# Substitutions in a minibinder against a Bacteroidota DUF1508 protein

A phenylalanine projecting from a strand was the most distinctive residue of the target site, which otherwise combined aliphatic side chains with many polar and charged ones. The target was a DUF1508 domain-containing protein from Bacteroidota, possibly a single domain of it, and the binder was a helical minibinder of 79 residues. All structures and binding outcomes described here were computed, not measured.

Target sequence: MAKFVISKRTNGEFQFSLKDDSGKILLGSEGYTTHAAVKNGVESVKKNALIEAHIEKKESSNGKFFFNVKASNGQVVATSHLHDTDAHRAEIIEAIKEAEHAPVEDETV

Starting binder sequence: QEELERQMREIRRKLLFRLGPGMEEEERDEMEGMDSEAFIEAFRRKRKEAGLKDPAEVAQDEALAAKLEKLAKKLKKNQ

Predicted complex (target, then binder):
Amino acid sequence: MAKFVISKRTNGEFQFSLKDDSGKILLGSEGYTTHAAVKNGVESVKKNALIEAHIEKKESSNGKFFFNVKASNGQVVATSHLHDTDAHRAEIIEAIKEAEHAPVEDETV
Amino acid sequence: QEELERQMREIRRKLLFRLGPGMEEEERDEMEGMDSEAFIEAFRRKRKEAGLKDPAEVAQDEALAAKLEKLAKKLKKNQ
């Protein structure tokens, strides 16, 4: 089962990741200046990962595949890594739908 | 001086998030420790390596890089 992990970057900013059972990062966040903001980011992903219209599929110029999870206001709240195939990206898009119920491990407390 | 540093951190955060699809945690940590000149050089290299070449995004990111460079020079003068 995937889980959210809240942590601090070396510059002191907060961040979250959504990780699978093996610890592989499915989604990464931007940096947040406050703990409240990063918690709101996690909730935004939980809400928006289920909404197909809020999944922005992208392709890099060298033929890799990734996607963004967007909030209703169009802001990107999380992004995937680059994947070699559209099928791998599709697997991750399906997997993140479980984010709604994913536990949150907060390493900053 | 605190405001200049805050603006510089904000720009770095935006540029790092732009690289997200091609960025490993160790790479992000390495870049966060760089000065502004090294950071901008690394950002441009990693953007190219990841194939993140959307013209509108590149234009926005170059404007941010130029602002970061100006703020870094202003910070040195204030010291």

Each variant was made from, and compared with, the best design at that point, called the reference. The starting design was the first reference, and all substitutions were in the binder.

## R13Q and A50T

R13, in helix 1, formed a salt bridge with target E13 and rested against target G31, while A50, in helix 3, grazed target S60, N62 and L82. Predicted binding was reduced when both were replaced. The variant could not be placed reliably on the target. Loss of the salt bridge was a plausible cause, but the two substitutions were not separated.

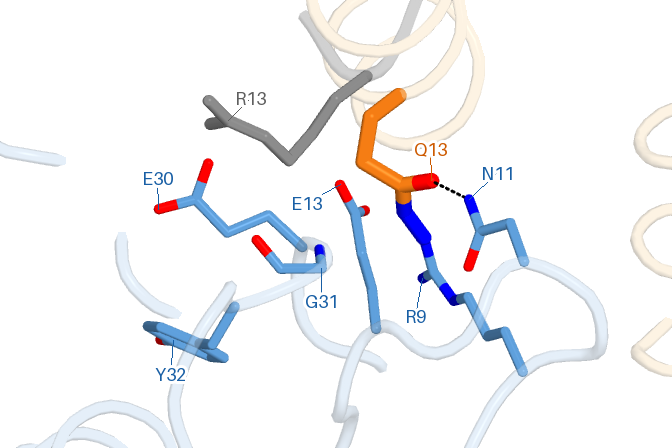
R13Q, with the old side chain in gray, the new one in orange, and target residues including E13 and G31 in blue. Here and below, any dashes link polar atoms that lie close in one sampled model; the description keeps to bonds found in a majority of the models.

## E32Q

E32, in helix 2, lay against target N11. With glutamine here, the binder was predicted to bind more weakly. No dependable binding geometry emerged. Because glutamine is close to glutamate in size but neutral, the result suggested that the negative charge mattered, perhaps through nearby target R9.

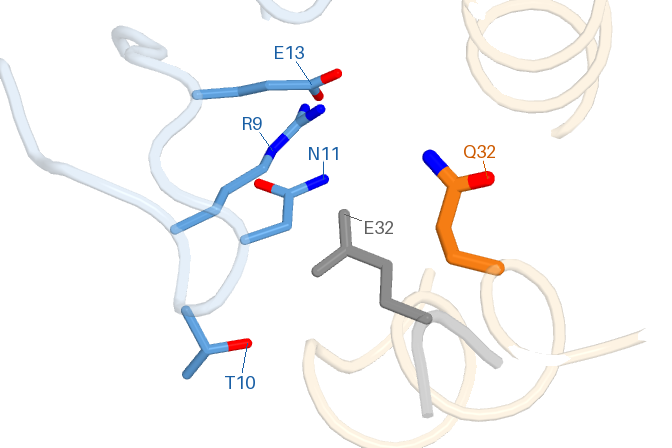
E32Q with target R9, T10, N11 and E13.

## A50G

This substitution removed the methyl group of A50, a residue in only marginal contact with target S60, N62 and L82. The variant was a poorer predicted binder, and its position on the target was uncertain. Glycine can loosen a helix, but the contacts themselves offered no explanation.

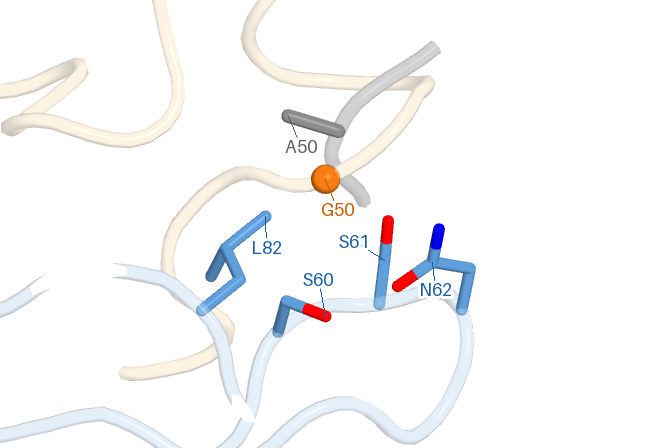
A50G with target S60, S61, N62 and L82.

## E32T and E57K

E32 adjoined target N11, and E57, in helix 4, formed a salt bridge with target K58. Together the substitutions were predicted to destabilize the complex. The new contacts could not be established. A lysine facing target K58 would be expected to turn attraction into repulsion, and threonine removed the charge at position 32, so either could have contributed.

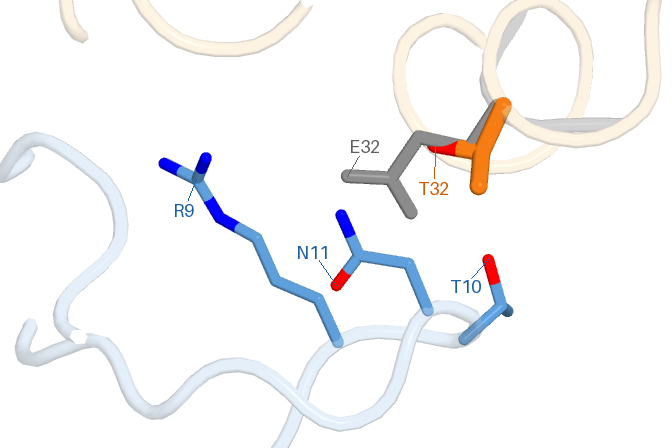
E32T, overlaid on the reference pose, with target R9, T10 and N11.

## P21Y

P21, in the loop after helix 1, nestled against target F66 and L82 and shared a backbone hydrogen bond with the latter. Tyrosine reduced predicted binding, leaving no well-defined arrangement of the complex. The compact, rigid proline may have both fitted this hydrophobic patch and held the backbone in position for the bond.

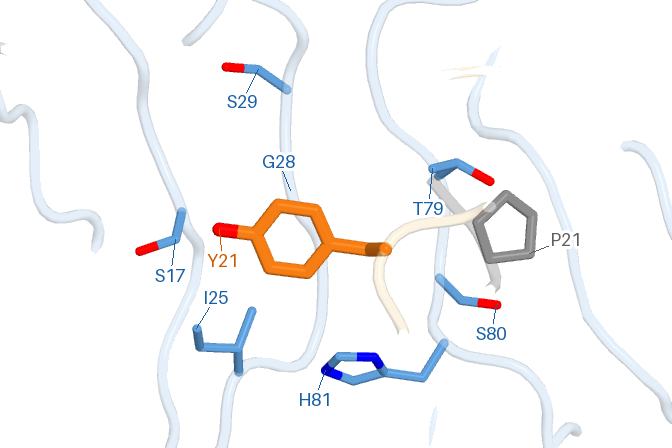
P21Y with target residues including I25, G28, T79 and H81.

## P21H and E49Y

Histidine replaced the proline beside target F66 and L82, and tyrosine replaced E49 of helix 3, whose backbone hydrogen-bonded to target N62. This variant was predicted to bind more weakly. Its binding mode was unresolved. The result was consistent with a need for proline, although an effect of E49Y could not be excluded.

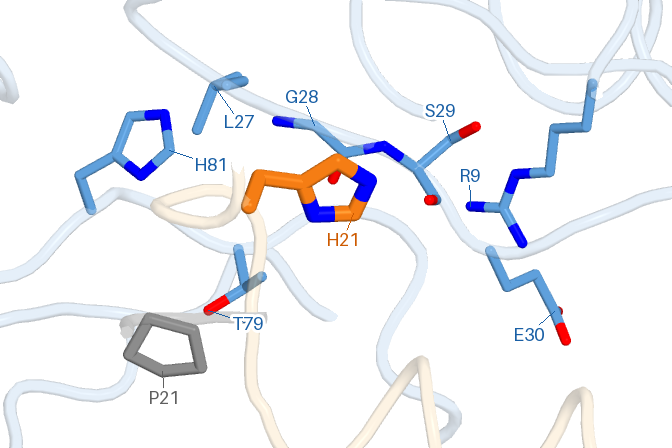
P21H, overlaid on the reference pose, with target residues including G28, S29, T79 and H81.

## D29Y

D29, in helix 2, sat against T10 in a target loop. Exchanging it for tyrosine gave a poorer predicted binder that could not be positioned with confidence. A short acidic side chain probably suited this polar loop better than a bulky ring, though size and charge changed together.

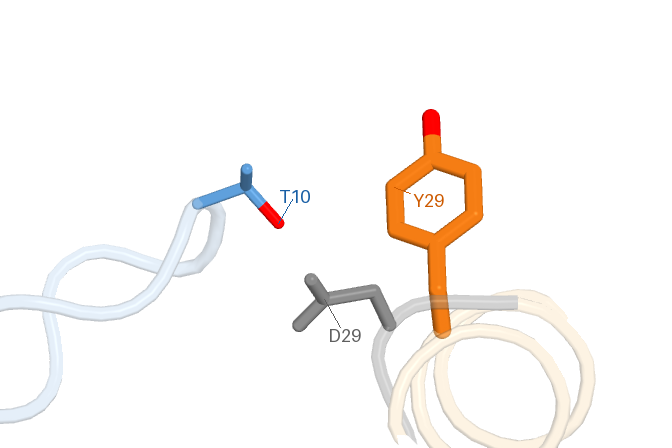
D29Y with target T10.

## P21L

Leucine offered another aliphatic side chain where P21 met target F66 and L82. The substitution was predicted to destabilize the complex, and no trustworthy contacts could be assigned. Hydrophobic character alone therefore seemed insufficient, pointing to the shape of proline or its restraint of the backbone.

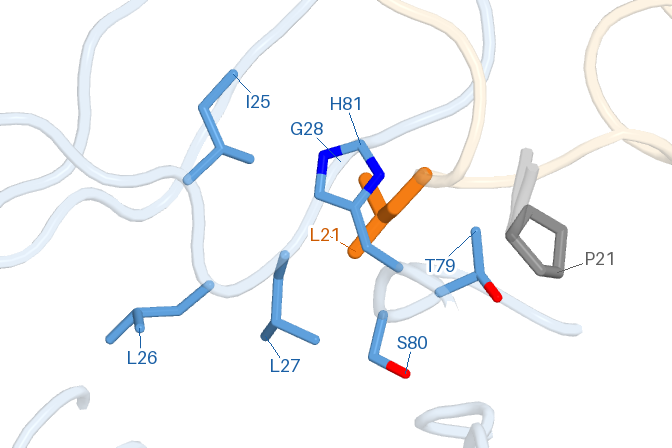
P21L, overlaid on the reference pose, with target residues including I25, L27, T79 and H81.

## G20Q

G20, at the end of helix 1, only brushed target T79, S80 and H81. With glutamine in its place, predicted binding was greatly improved. Q20 hydrogen-bonded to target R9 and to the backbone of target G28 and S29, and it leaned on target T79. The side chain apparently bridged a gap that glycine had left open, bringing an amide, which can both donate and accept hydrogen bonds, to accessible polar groups. This variant became the reference.

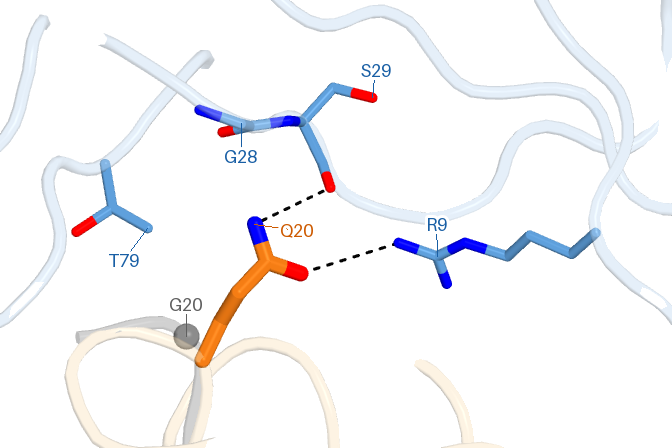
G20Q with target R9, G28, S29 and T79.

## P21N

In the new reference, P21 contacted target F66, T79, H81 and L82 and retained its backbone bond to L82. The asparagine variant was predicted to bind far more weakly. It had no reliable placement despite carrying Q20. A more flexible, polar residue presumably supplied neither the packing nor the loop geometry of proline.

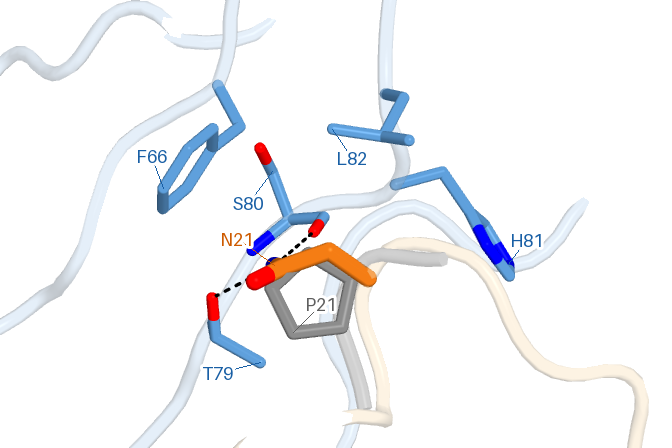
P21N with target F66, T79, S80, H81 and L82.

## G51Y

G51, in the loop after helix 3, used its backbone to hydrogen-bond with target S61. The modelled interface deteriorated sharply on substitution with tyrosine. Y51 lay against target K58, S60 and F66, but this position no longer bonded to S61, and binder D54 lost a salt bridge with target K58.

New hydrogen bonds from binder R28 to target Q15 and from the binder E49 backbone to target S61 did not compensate, nor did a salt bridge between binder E32 and target R9. Glycine probably allowed a close backbone approach that was worth more than the added aromatic packing.

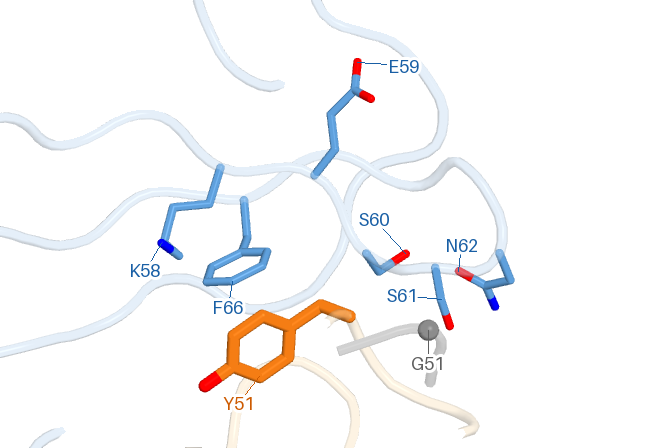
G51Y with target residues including K58, S60, S61 and F66.

## E32K

E32 now touched and hydrogen-bonded to target N11, while lying near the like charge of target E13. Reversing its charge produced a much poorer predicted binder, with no settled orientation on the target. Lysine might have been expected to pair with target E13, but repulsion from target R9 may have dominated, in keeping with the result for E32Q.

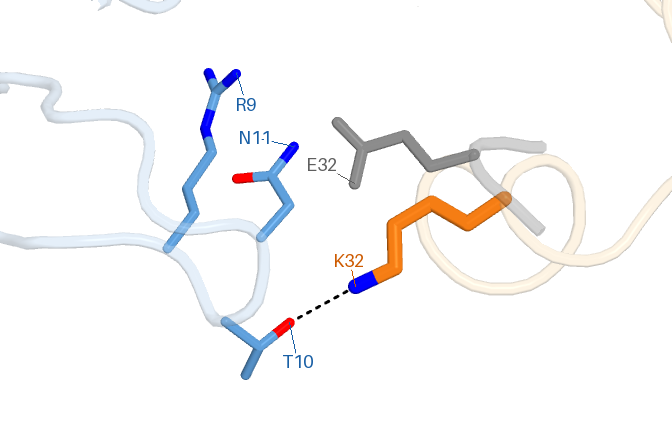
E32K with target R9, T10 and N11.

## E32D and K53D

Aspartate replaced both E32, which bonded to target N11 close to target E13, and loop residue K53, which made only glancing contact with target S61. The variant was predicted to bind more tightly. D32 kept the hydrogen bond and packing with N11 without the close approach to E13, and D53 gained a hydrogen bond to S61. The salt bridge between binder D54 and target K58 was lost, suggesting that it was dispensable.

The shorter acid at position 32 may have eased repulsion while preserving a useful charge, and D53 may have secured the loop, but neither was tested alone. Both were carried forward with G20Q in the new reference.

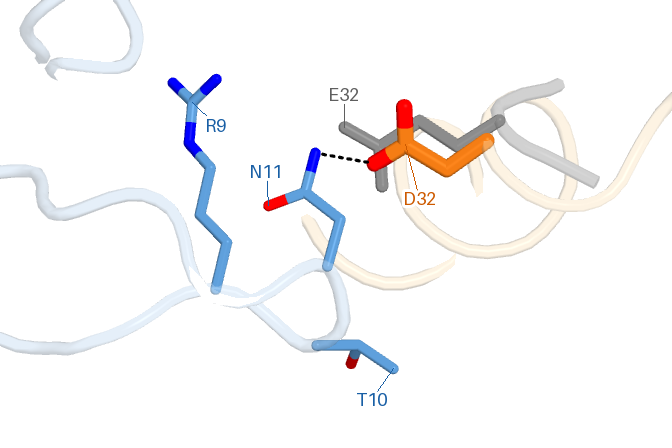
E32D with target R9, T10 and N11.

## P21W

Tryptophan was introduced where P21 fitted against target F66, T79, H81 and L82. Predicted binding was greatly reduced. W21 spread across target I25, L27, G28, T79, S80 and H81 and hydrogen-bonded to the backbone of T79 and S80. However, the packing with F66 and L82 and the backbone bond to L82 disappeared, as did the bond from binder Q20 to target G28. A broader footprint apparently could not replace the particular contacts of proline.

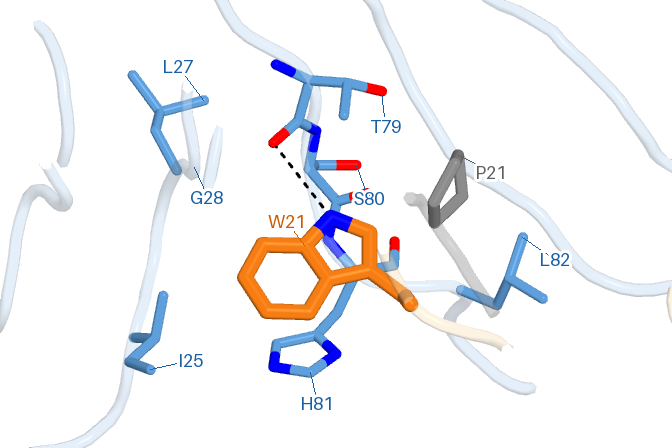
P21W with target residues including I25, L27, T79, S80 and L82.

## A50G

Glycine was again substituted for A50, which still skimmed target S60, N62 and L82. This time predicted binding was essentially unchanged, and the reference was retained. G50 made the same faint contacts. The interactions acquired since the earlier test may have made the complex more tolerant of flexibility here.

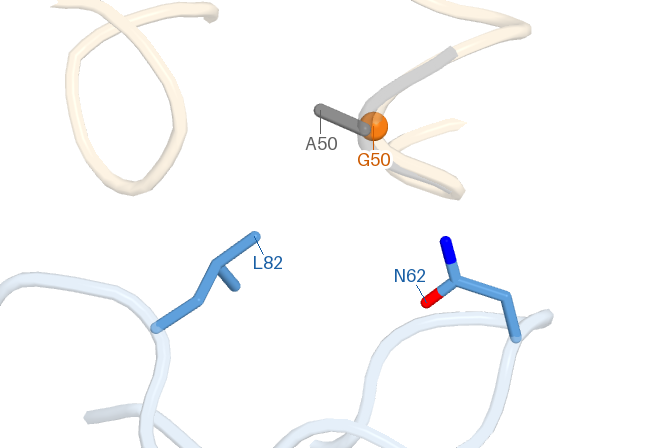
A50G with target N62 and L82.

## R28K and G33E

In helix 2, R28 hydrogen-bonded to target Q15 and lay against target R9 despite their like charges, whereas G33 had no persistent target contact. The double variant was predicted to bind about as tightly as the reference and was not adopted. K28 preserved both contacts and added a backbone hydrogen bond to R9. Binder D29 and D32 gained salt bridges with target R9, and the P21 backbone gained a bond to target H81, but Q20 lost its bonds to the backbone of target G28 and S29. These gains and losses may have cancelled.

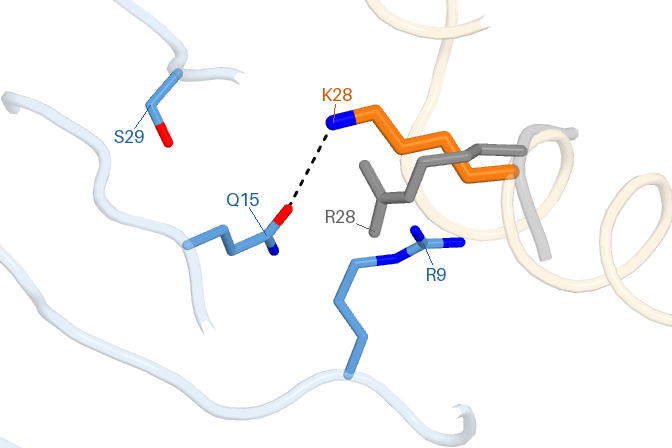
R28K with target R9, Q15 and S29.

## G33E

G33, which made no lasting contact with the target, was then replaced on its own. The modelled interface neither improved nor deteriorated appreciably, and the reference stood. The new glutamate also failed to engage the target, suggesting that the rearranged contacts in the preceding variant had depended on R28K.

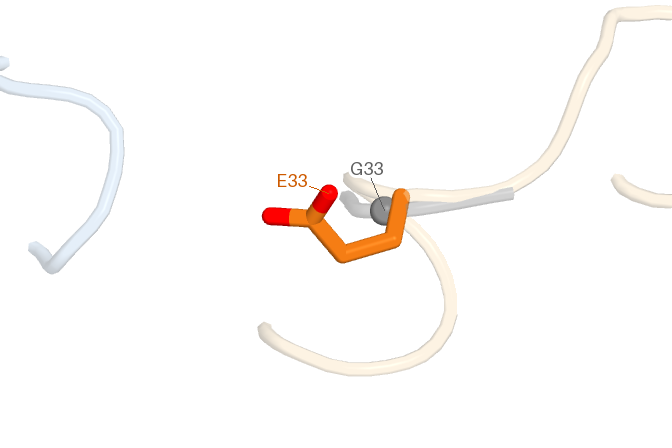
G33E, with no target residue near enough to be drawn.

## The resulting design and the preferences of the site

The best design overall carried G20Q, E32D and K53D. It was predicted to bind far more tightly than the starting design, and its interface was modelled with confidence.

Final binder sequence: QEELERQMREIRRKLLFRLQPGMEEEERDEMDGMDSEAFIEAFRRKRKEAGLDDPAEVAQDEALAAKLEKLAKKLKKNQ

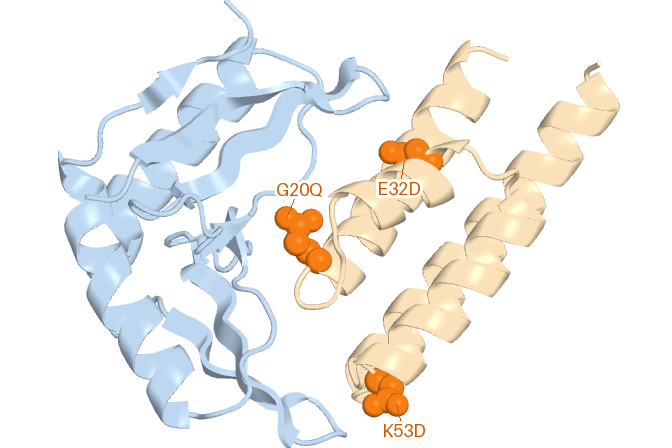
The final complex, with the target in pale blue, the binder in pale orange and the side chains that differ from the start as orange spheres.

The predictions favored a hydrophobic center surrounded by closely fitted polar contacts. Binder F17 covered target S29, E30, V76, A78 and T79, and binder L52 met target F66, although neither position was varied. Proline was preferred at binder position 21, against target F66 and L82, over every aromatic, aliphatic or polar replacement tried. Beside it, glutamine at position 20 gave the largest predicted gain, reaching the backbone of target G28 and S29.

Around this center, the predictions favored an acid at binder position 32 beside target N11, aspartate over tyrosine at 29 beside target T10, and glycine over tyrosine at 51 against target S61. Aspartates at 32 and 53 were favored as a pair. The salt bridges from binder R13 to target E13 and from binder E57 to target K58 appeared worth keeping, though the evidence came only from double substitutions. The changes tried at positions 28, 33 and 50 offered no predicted gain. The models argued chiefly against replacing P21, putting a neutral or positive side chain at position 32, and adding bulk at the expense of existing backbone hydrogen bonds.